The target is a cupin type-2 domain-containing protein from an Acidobacteriota bacterium.

Target sequence: MSAARLERWDPKDGPPTEKRMMGLMEAEGYEVAVYAYREGTAFPPHEHSQAKCDGVLEGVLRITVGSESWDLGAGDRLYLPAGARHSAQVVGAKTVVSLDGTRW

Starting binder sequence: EIIREILSQFSKDAIEFYLNRSKKYLLSYISNGDEDALEAFLDSFSDLREEFKKNGLSREDFKDAIMAEAASFFGMV

Co-folded model of the target and the binder:
């Protein structure tokens, strides 16, 4: 079973903002790149040689690993170990603002 | 699979070089739906694109392969 791990945003930390989410992810050792994925954007199955944290600030991003899927909304982060093969797609009409973390 | 064999015939450094030079086209496509930018992005890999054709693979097969390479290289998703 893939060791993909989902973390929801704790509302006690206030609203999930880019600064707060990036700060959290950077404190965990991830280098963060910010991308916008419009409605209809999909990435075919692929993998990274590094561990990843896929954070979503806006919109809904569905990530699929094998037979499992997670819909990530604002504040959600999905942690993927190195080599975990996955695909991704934007759900709905709202552009996804994604904080794509890579741990080197 | 046949796609991985084709990709193994090309220098990883060369693919990464062209990924970097064409990133702006990829971003315009995924952020704004610019189909002309997608075509410019795919055309940046003309030798690889031709090798896909020689092996009977479709434009969509090529697009998917390059999107996977780009996602991996740029740390997207």
């Amino acid at each position: 079973m893939s060791a993909a791990r989902l973390e929801r945003w704790d509302p006690k930390d206030g609203p999930p903002t880019e600064k707060r989410m990036m700060g959290l992810m950077e404190a965990e050792g991830y280098e963060v790149a910010v991308y916008a994925y419009r409605e209809g954007t999909a990435f075919p199955p692929h993998e990274h040689s590094q561990a990843k944290c896929d954070g979503v600030l806006e919109g809904v991003l569905r990530i699929t690993v094998g037979s499992e899927s997670w819909d990530l909304g604002a504040g959600d982060r999905l942690y993927l170990p190195a080599g975990a093969r996955h695909s991704a797609q934007v759900v709905g009409a709202k552009t996804v603002v994604s904080l794509d973390g890579t741990r080197w | 699979e046949i796609i991985r064999e084709i990709l193994s015939q090309f220098s990883k450094d060369a693919i990464e070089f062209y990924l970097n030079r064409s990133k702006k086209y990829l971003l315009s496509y995924i952020s704004n739906g610019d189909e002309d930018a997608l075509e410019a992005f795919l055309d940046s890999f003309s030798d690889l694109r031709e090798e896909f054709k020689k092996n009977g693979l479709s434009r969509e097969d090529f697009k998917d392969a390059i999107m996977a390479e780009a996602a991996s290289f740029f740390g997207m998703v």

All structures and changes in binding described here come from prediction, not measurement.

The first mutant pairs Ser31Met, in the binder's second helix, with Val77Met, at its C-terminus, and ranks far worse than the start. Met31 rests against target Ala36 but cannot make serine's hydrogen bond to that backbone. Met77 keeps valine's contacts with target Tyr37, Phe43 and Ala88 and reaches Leu61, while binder Lys23 loses its hydrogen bond to target Tyr35. The longer side chains may shift the binder, so the start remains the working design.

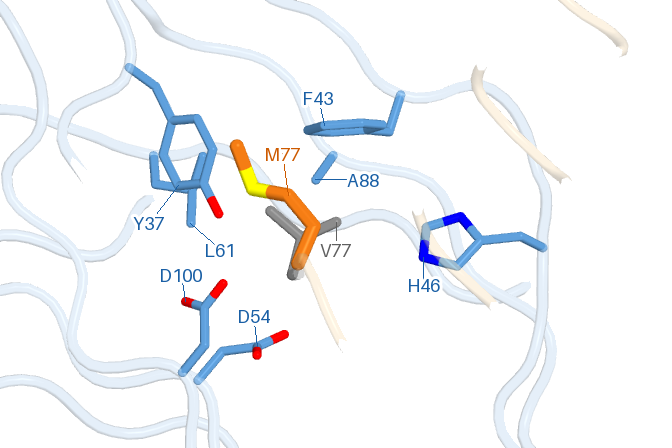
Val77Met near target Tyr37, Phe43, Leu61 and Ala88, with the old side chain gray, the new one orange and target residues blue. These views use one predicted model apiece and draw its polar contacts as dashes; some don't hold up in repeat predictions, and the text doesn't count them.

Ile30Leu, in the second helix, and Met67Ile, in the fifth, are together predicted to improve binding. Leu30 preserves the backbone hydrogen bonds to target Arg38 and Thr41, and its side chain now lies against Tyr37 and Phe43 instead of Tyr37 and Thr41. Ile67 leaves target Phe43 but stays on Pro44. Leucine may suit the aromatic pair better, though neither mutation is tested alone. Both enter the working design.

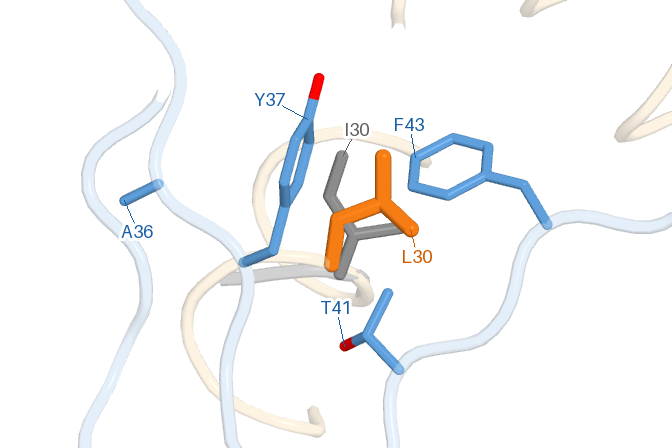
Ile30Leu beside target Tyr37, Thr41 and Phe43.

With Ser31Tyr, Met76Glu and Val77Met, predicted affinity is far lower, and the binder cannot be placed reliably. Met76, in the C-terminal tail, had been lying against target Tyr35 and Phe43, an aromatic surface that plausibly disfavors a carboxylate. Positions 31 and 77 are also enlarged again, so the cause is uncertain.

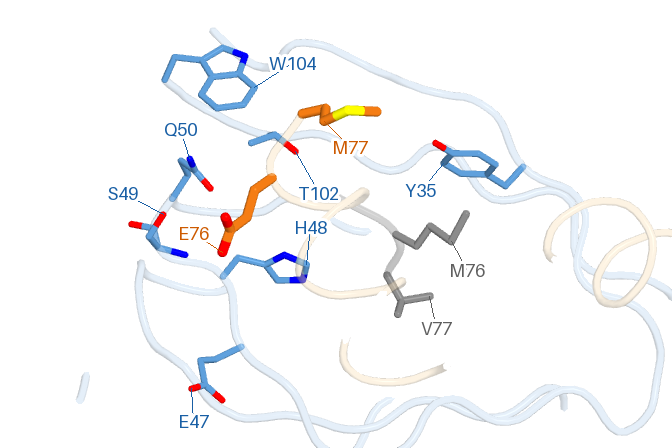
Val77Met and Met76Glu laid onto the earlier design's pose, with target Tyr35, Glu47, His48 and Trp104.

Asn32Glu, in the second helix, with Gly75Asp and Met76Phe in the tail, is predicted to be tolerated, ranking about level. Glu32 loses a backbone hydrogen bond to target Arg38, Asp75 gains a hydrogen bond to target Tyr35, and Phe76 covers the same rings as methionine. Binder Lys23 and Ala71 lose some packing, so gains and losses may cancel. The working design is unchanged.

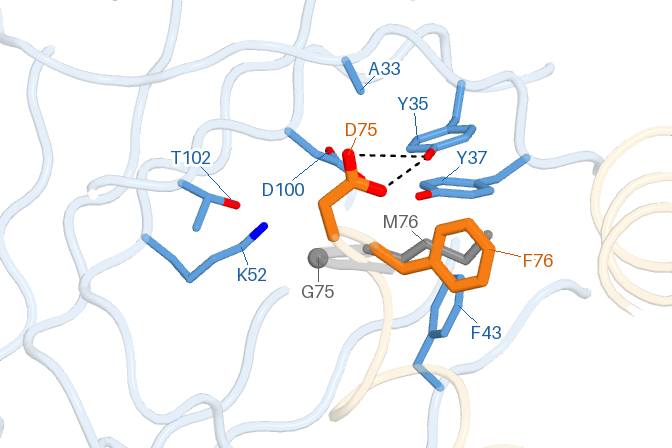
Met76Phe and Gly75Asp near target Tyr35, Phe43 and Lys52.

The mutant carrying Lys23Tyr, Ser72Asn and Met76His is far inferior by the score. Tyr23, in the second helix, still hydrogen bonds to target Tyr35 but lacks lysine's packing. Asn72, in the fifth helix, loses serine's hydrogen bond to the backbone of target Glu47. His76 adds a hydrogen bond to target Tyr37, perhaps too little to repay those losses and the placing of a polar ring among aromatics.

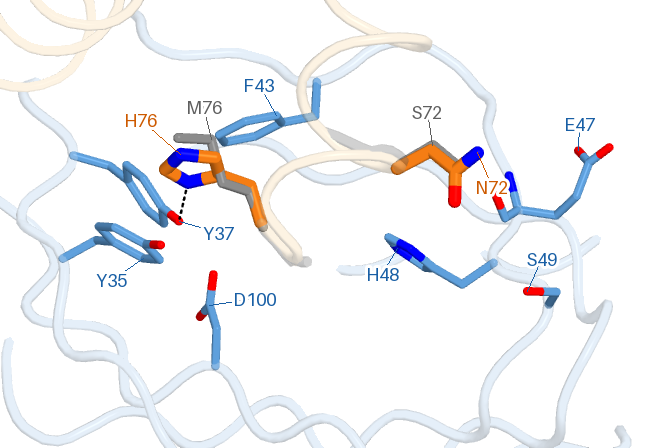
Met76His and Ser72Asn near target Tyr35, Tyr37, Phe43 and Glu47.

Phe74Leu, Gly75Tyr and Val77His are predicted to be severely damaging, and no dependable complex emerges. Phe74, late in the fifth helix, only grazed target Tyr35, but Gly75 made a backbone hydrogen bond to target Lys52, and Val77 nestled against target Tyr37, Phe43 and Ala88. Bulky rings at these tail positions may be hard to accommodate.

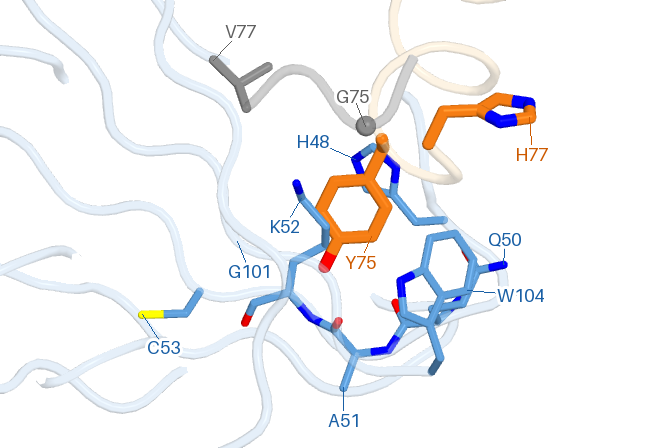
Val77His and Gly75Tyr laid onto the earlier design's pose, with target His48, Lys52 and Trp104.

Ile3Ser with Asp64Asn leaves predicted affinity about the same, and neither is kept. Position 3, in the first helix, makes no lasting contact with the target. In the fifth helix, Asn64 rests on target Pro44 just as aspartate does, suggesting that this contact needs no negative charge.

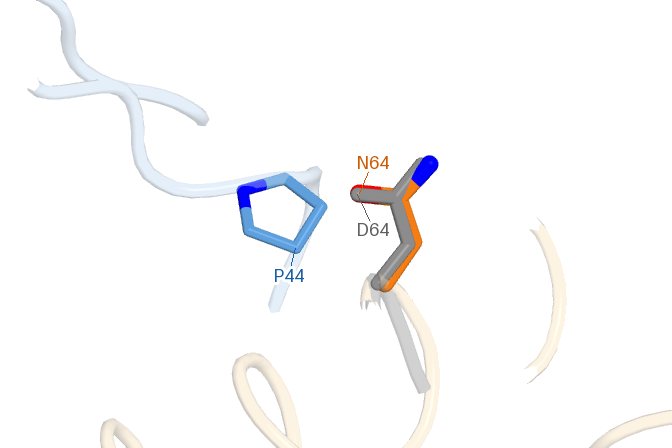
Asp64Asn beside target Pro44.

Combining Leu30Phe, Gly33Asp and Ile67Val is predicted to impair binding. Phe30 retains leucine's contacts and adds packing on target Thr41, Asp33 forms a salt bridge from its loop to target Arg38, and Val67 stays on target Pro44. Binder Ser31 does lose its packing on target Ala36, but the contacts do not readily explain the decline.

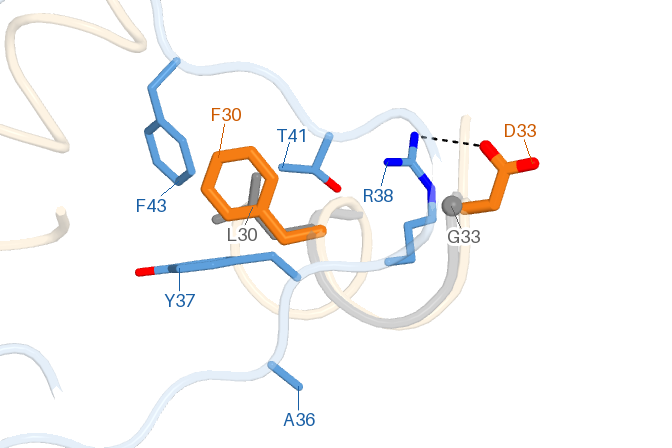
Leu30Phe and Gly33Asp near target Tyr37, Arg38, Thr41 and Phe43.

The mutant with Asp64Lys, Ser72Gly and Met76Phe ranks worse. Lys64 and Phe76 preserve their predecessors' contacts, whereas Gly72 has no hydroxyl for the backbone of target Glu47, and glycine tends to destabilize helices. Binder Lys23 and Ala71 again lose packing. Since Met76Phe appeared earlier in a neutral mutant, suspicion falls mainly on the other two mutations.

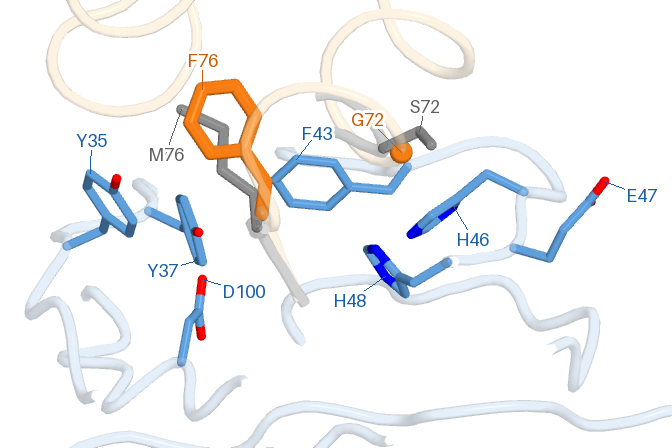
Met76Phe and Ser72Gly near target Tyr35, Phe43 and Glu47.

Glu1Ser, Lys12Arg and Asn32Glu are jointly predicted to be advantageous. Neither the N-terminal residue nor position 12, in the second helix, touches the target consistently, and Glu32 gives up asparagine's backbone hydrogen bond to target Arg38. The contacts therefore leave the gain unexplained, although a loose attraction between glutamate and arginine is conceivable. All three join the working design.

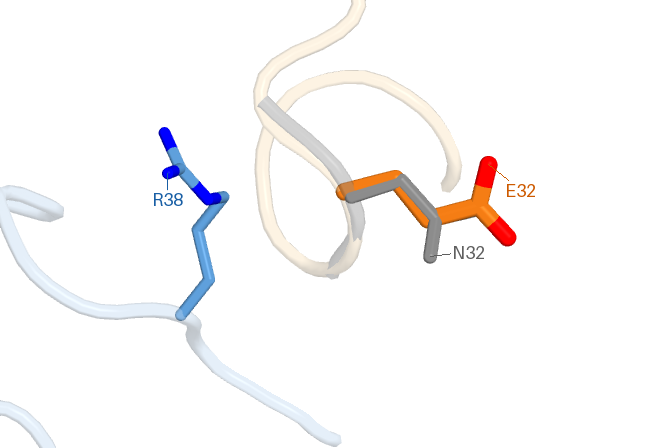
Asn32Glu beside target Arg38.

Predicted affinity is much lower with Glu32Gln, Ala68Ser and Met76Arg, which yield no trustworthy placement of the binder. Glu32 and the fifth helix's Ala68 were only brushing the target, whereas Met76 sat against target Tyr35 and Phe43. Arginine is thus the likeliest cause, and the earlier glutamate mutant also suggests that this site dislikes charge.

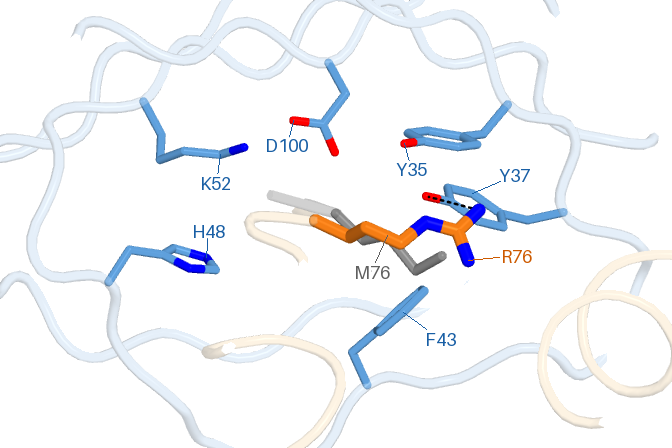
Met76Arg near target Tyr35, Tyr37, Phe43 and Lys52.

Lys24Pro, Asp64Asn and Met76Phe rank about even with the working design, which is retained. Position 24 has no persistent target contact, and proline shows no evident cost despite sitting in the second helix. Asn64 stays on target Pro44. Phe76 again covers target Tyr35 and Phe43, so a nonpolar ring seems an acceptable substitute for methionine, even though binder Ala71 loses its contact with Phe43.

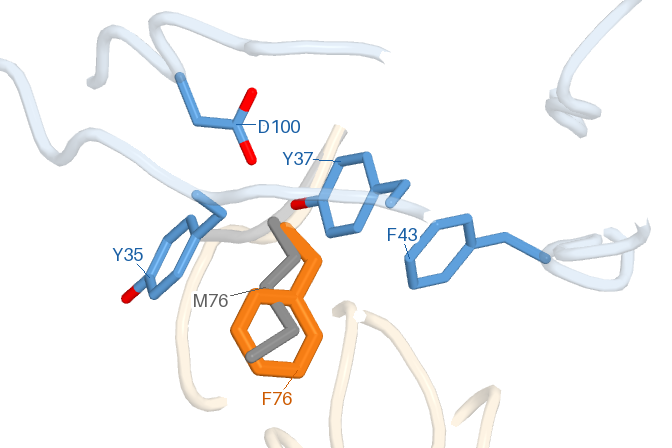
Met76Phe among target Tyr35, Tyr37 and Phe43.

Introducing Leu30Tyr, Ala68Tyr and Ala71Tyr is predicted to impair binding greatly. Tyr30 loses the backbone hydrogen bond to target Thr41. In the fifth helix, Tyr68 reaches target Pro45 and His46, and Tyr71 spreads over target Phe43, Pro44 and His46. Meanwhile, binder Asp64 and Ile67 lose contact with Pro44, and binder Lys23 loses its hydrogen bond to target Tyr35. The large rings may prop the helix away from its seat.

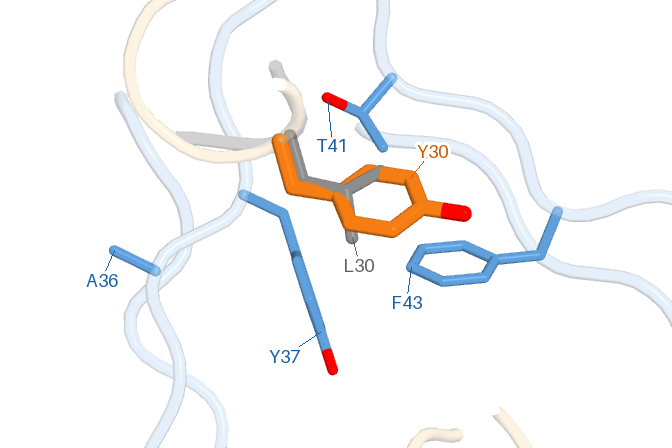
Leu30Tyr beside target Tyr37, Thr41 and Phe43.

Leu30Val, Glu32Thr and Ala68Ile are predicted to be tolerated, with no clear gain to carry forward. Val30 trades packing on target Phe43 for Thr41, Thr32 restores the backbone hydrogen bond to target Arg38, and Ile68 settles on target Pro44 and His46. Binder Ile67 moves from Pro44 to Phe43, while binder Lys23 lets go of target Tyr35. These aliphatic side chains appear to redistribute the packing at little net cost.

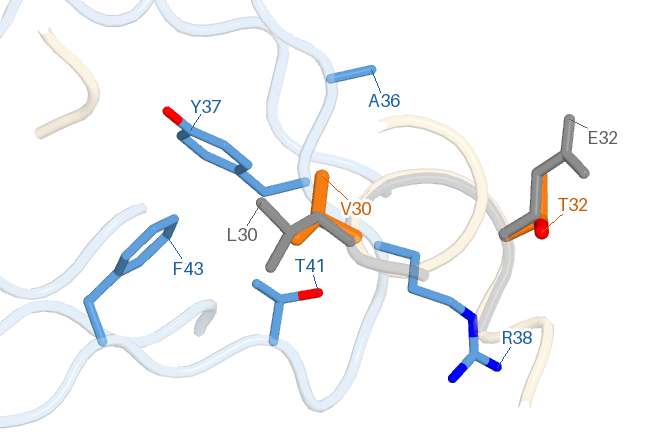
Leu30Val and Glu32Thr near target Tyr37, Arg38, Thr41 and Phe43.

Ala68Leu, Ser72Ala and Val77Thr give a mutant that is inferior by the score. Leu68 packs much as isoleucine did, but Ala72 cannot hydrogen bond to the backbone of target Glu47. Thr77 keeps valine's contacts and adds a hydrogen bond to target His46, yet it brings a hydroxyl into largely nonpolar surroundings. Either the lost hydroxyl or the added one could account for the drop.

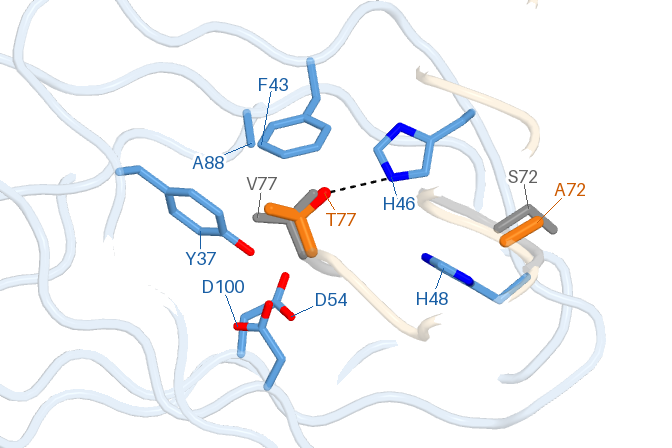
Val77Thr and Ser72Ala near target Tyr37, Phe43, His46 and Ala88.

The mutant with Glu32Asp, Asp64Asn and Ala71Ile ranks worse. Asp32 only skims target Arg38, as glutamate did, and Asn64, already seen in neutral mutants, remains on target Pro44. Ile71 meets target Phe43 and His46 as alanine did, but binder Met76 loses its packing on Phe43. As with tyrosine, extra bulk at position 71 may disturb neighboring contacts.

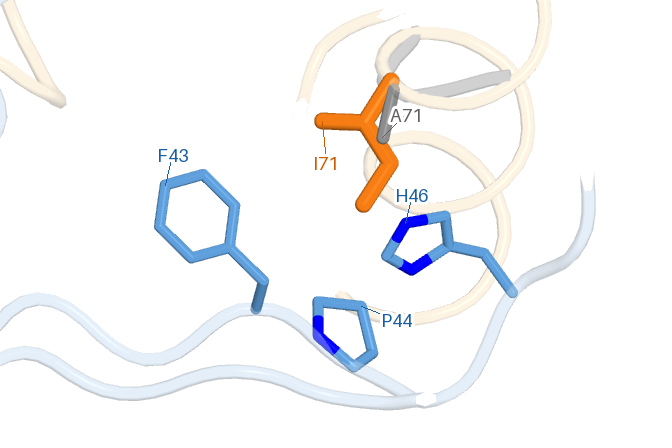
Ala71Ile against target Phe43, Pro44 and His46.

The best design overall carries Glu1Ser, Lys12Arg, Ile30Leu, Asn32Glu and Met67Ile. It ranks far better than the start, and its interface is predicted with confidence.

Final binder sequence: SIIREILSQFSRDAIEFYLNRSKKYLLSYLSEGDEDALEAFLDSFSDLREEFKKNGLSREDFKDAIIAEAASFFGMV

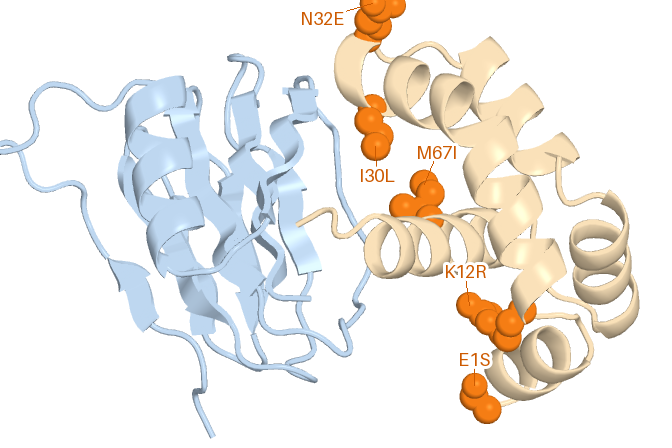
The whole final complex, with the target pale blue, the binder pale orange and the side chains that differ from the start as orange spheres.

The predictions favor a binder that covers the target's Tyr35, Tyr37 and Phe43 with mostly nonpolar side chains, supported by backbone hydrogen bonds. In the binder's second helix, Lys23 and Leu27 meet target Tyr35, and a small Ser31 rests on target Ala36. Position 30 suits an aliphatic residue, preferably leucine, with its backbone bonded to target Arg38 and Thr41.

In the fifth helix, the favored arrangement has Asp64 or Asn64, along with Ile67, on target Pro44, a small Ala71 against target Phe43 and His46, and the Ser72 hydroxyl bonded to the backbone of target Glu47. In the tail, Gly75 bonds through its backbone to target Lys52, position 76 takes methionine or phenylalanine, and a compact Val77 fits against target Tyr37, Phe43 and Ala88 while its backbone bonds to His86 and Asp100.

The predictions disfavor charged or polar side chains at binder position 76, aromatic rings at 30, extra bulk at 31 and 71, and replacement of Ser72 or Val77. Each of these was tried alongside other mutations, so the individual preferences remain inferences.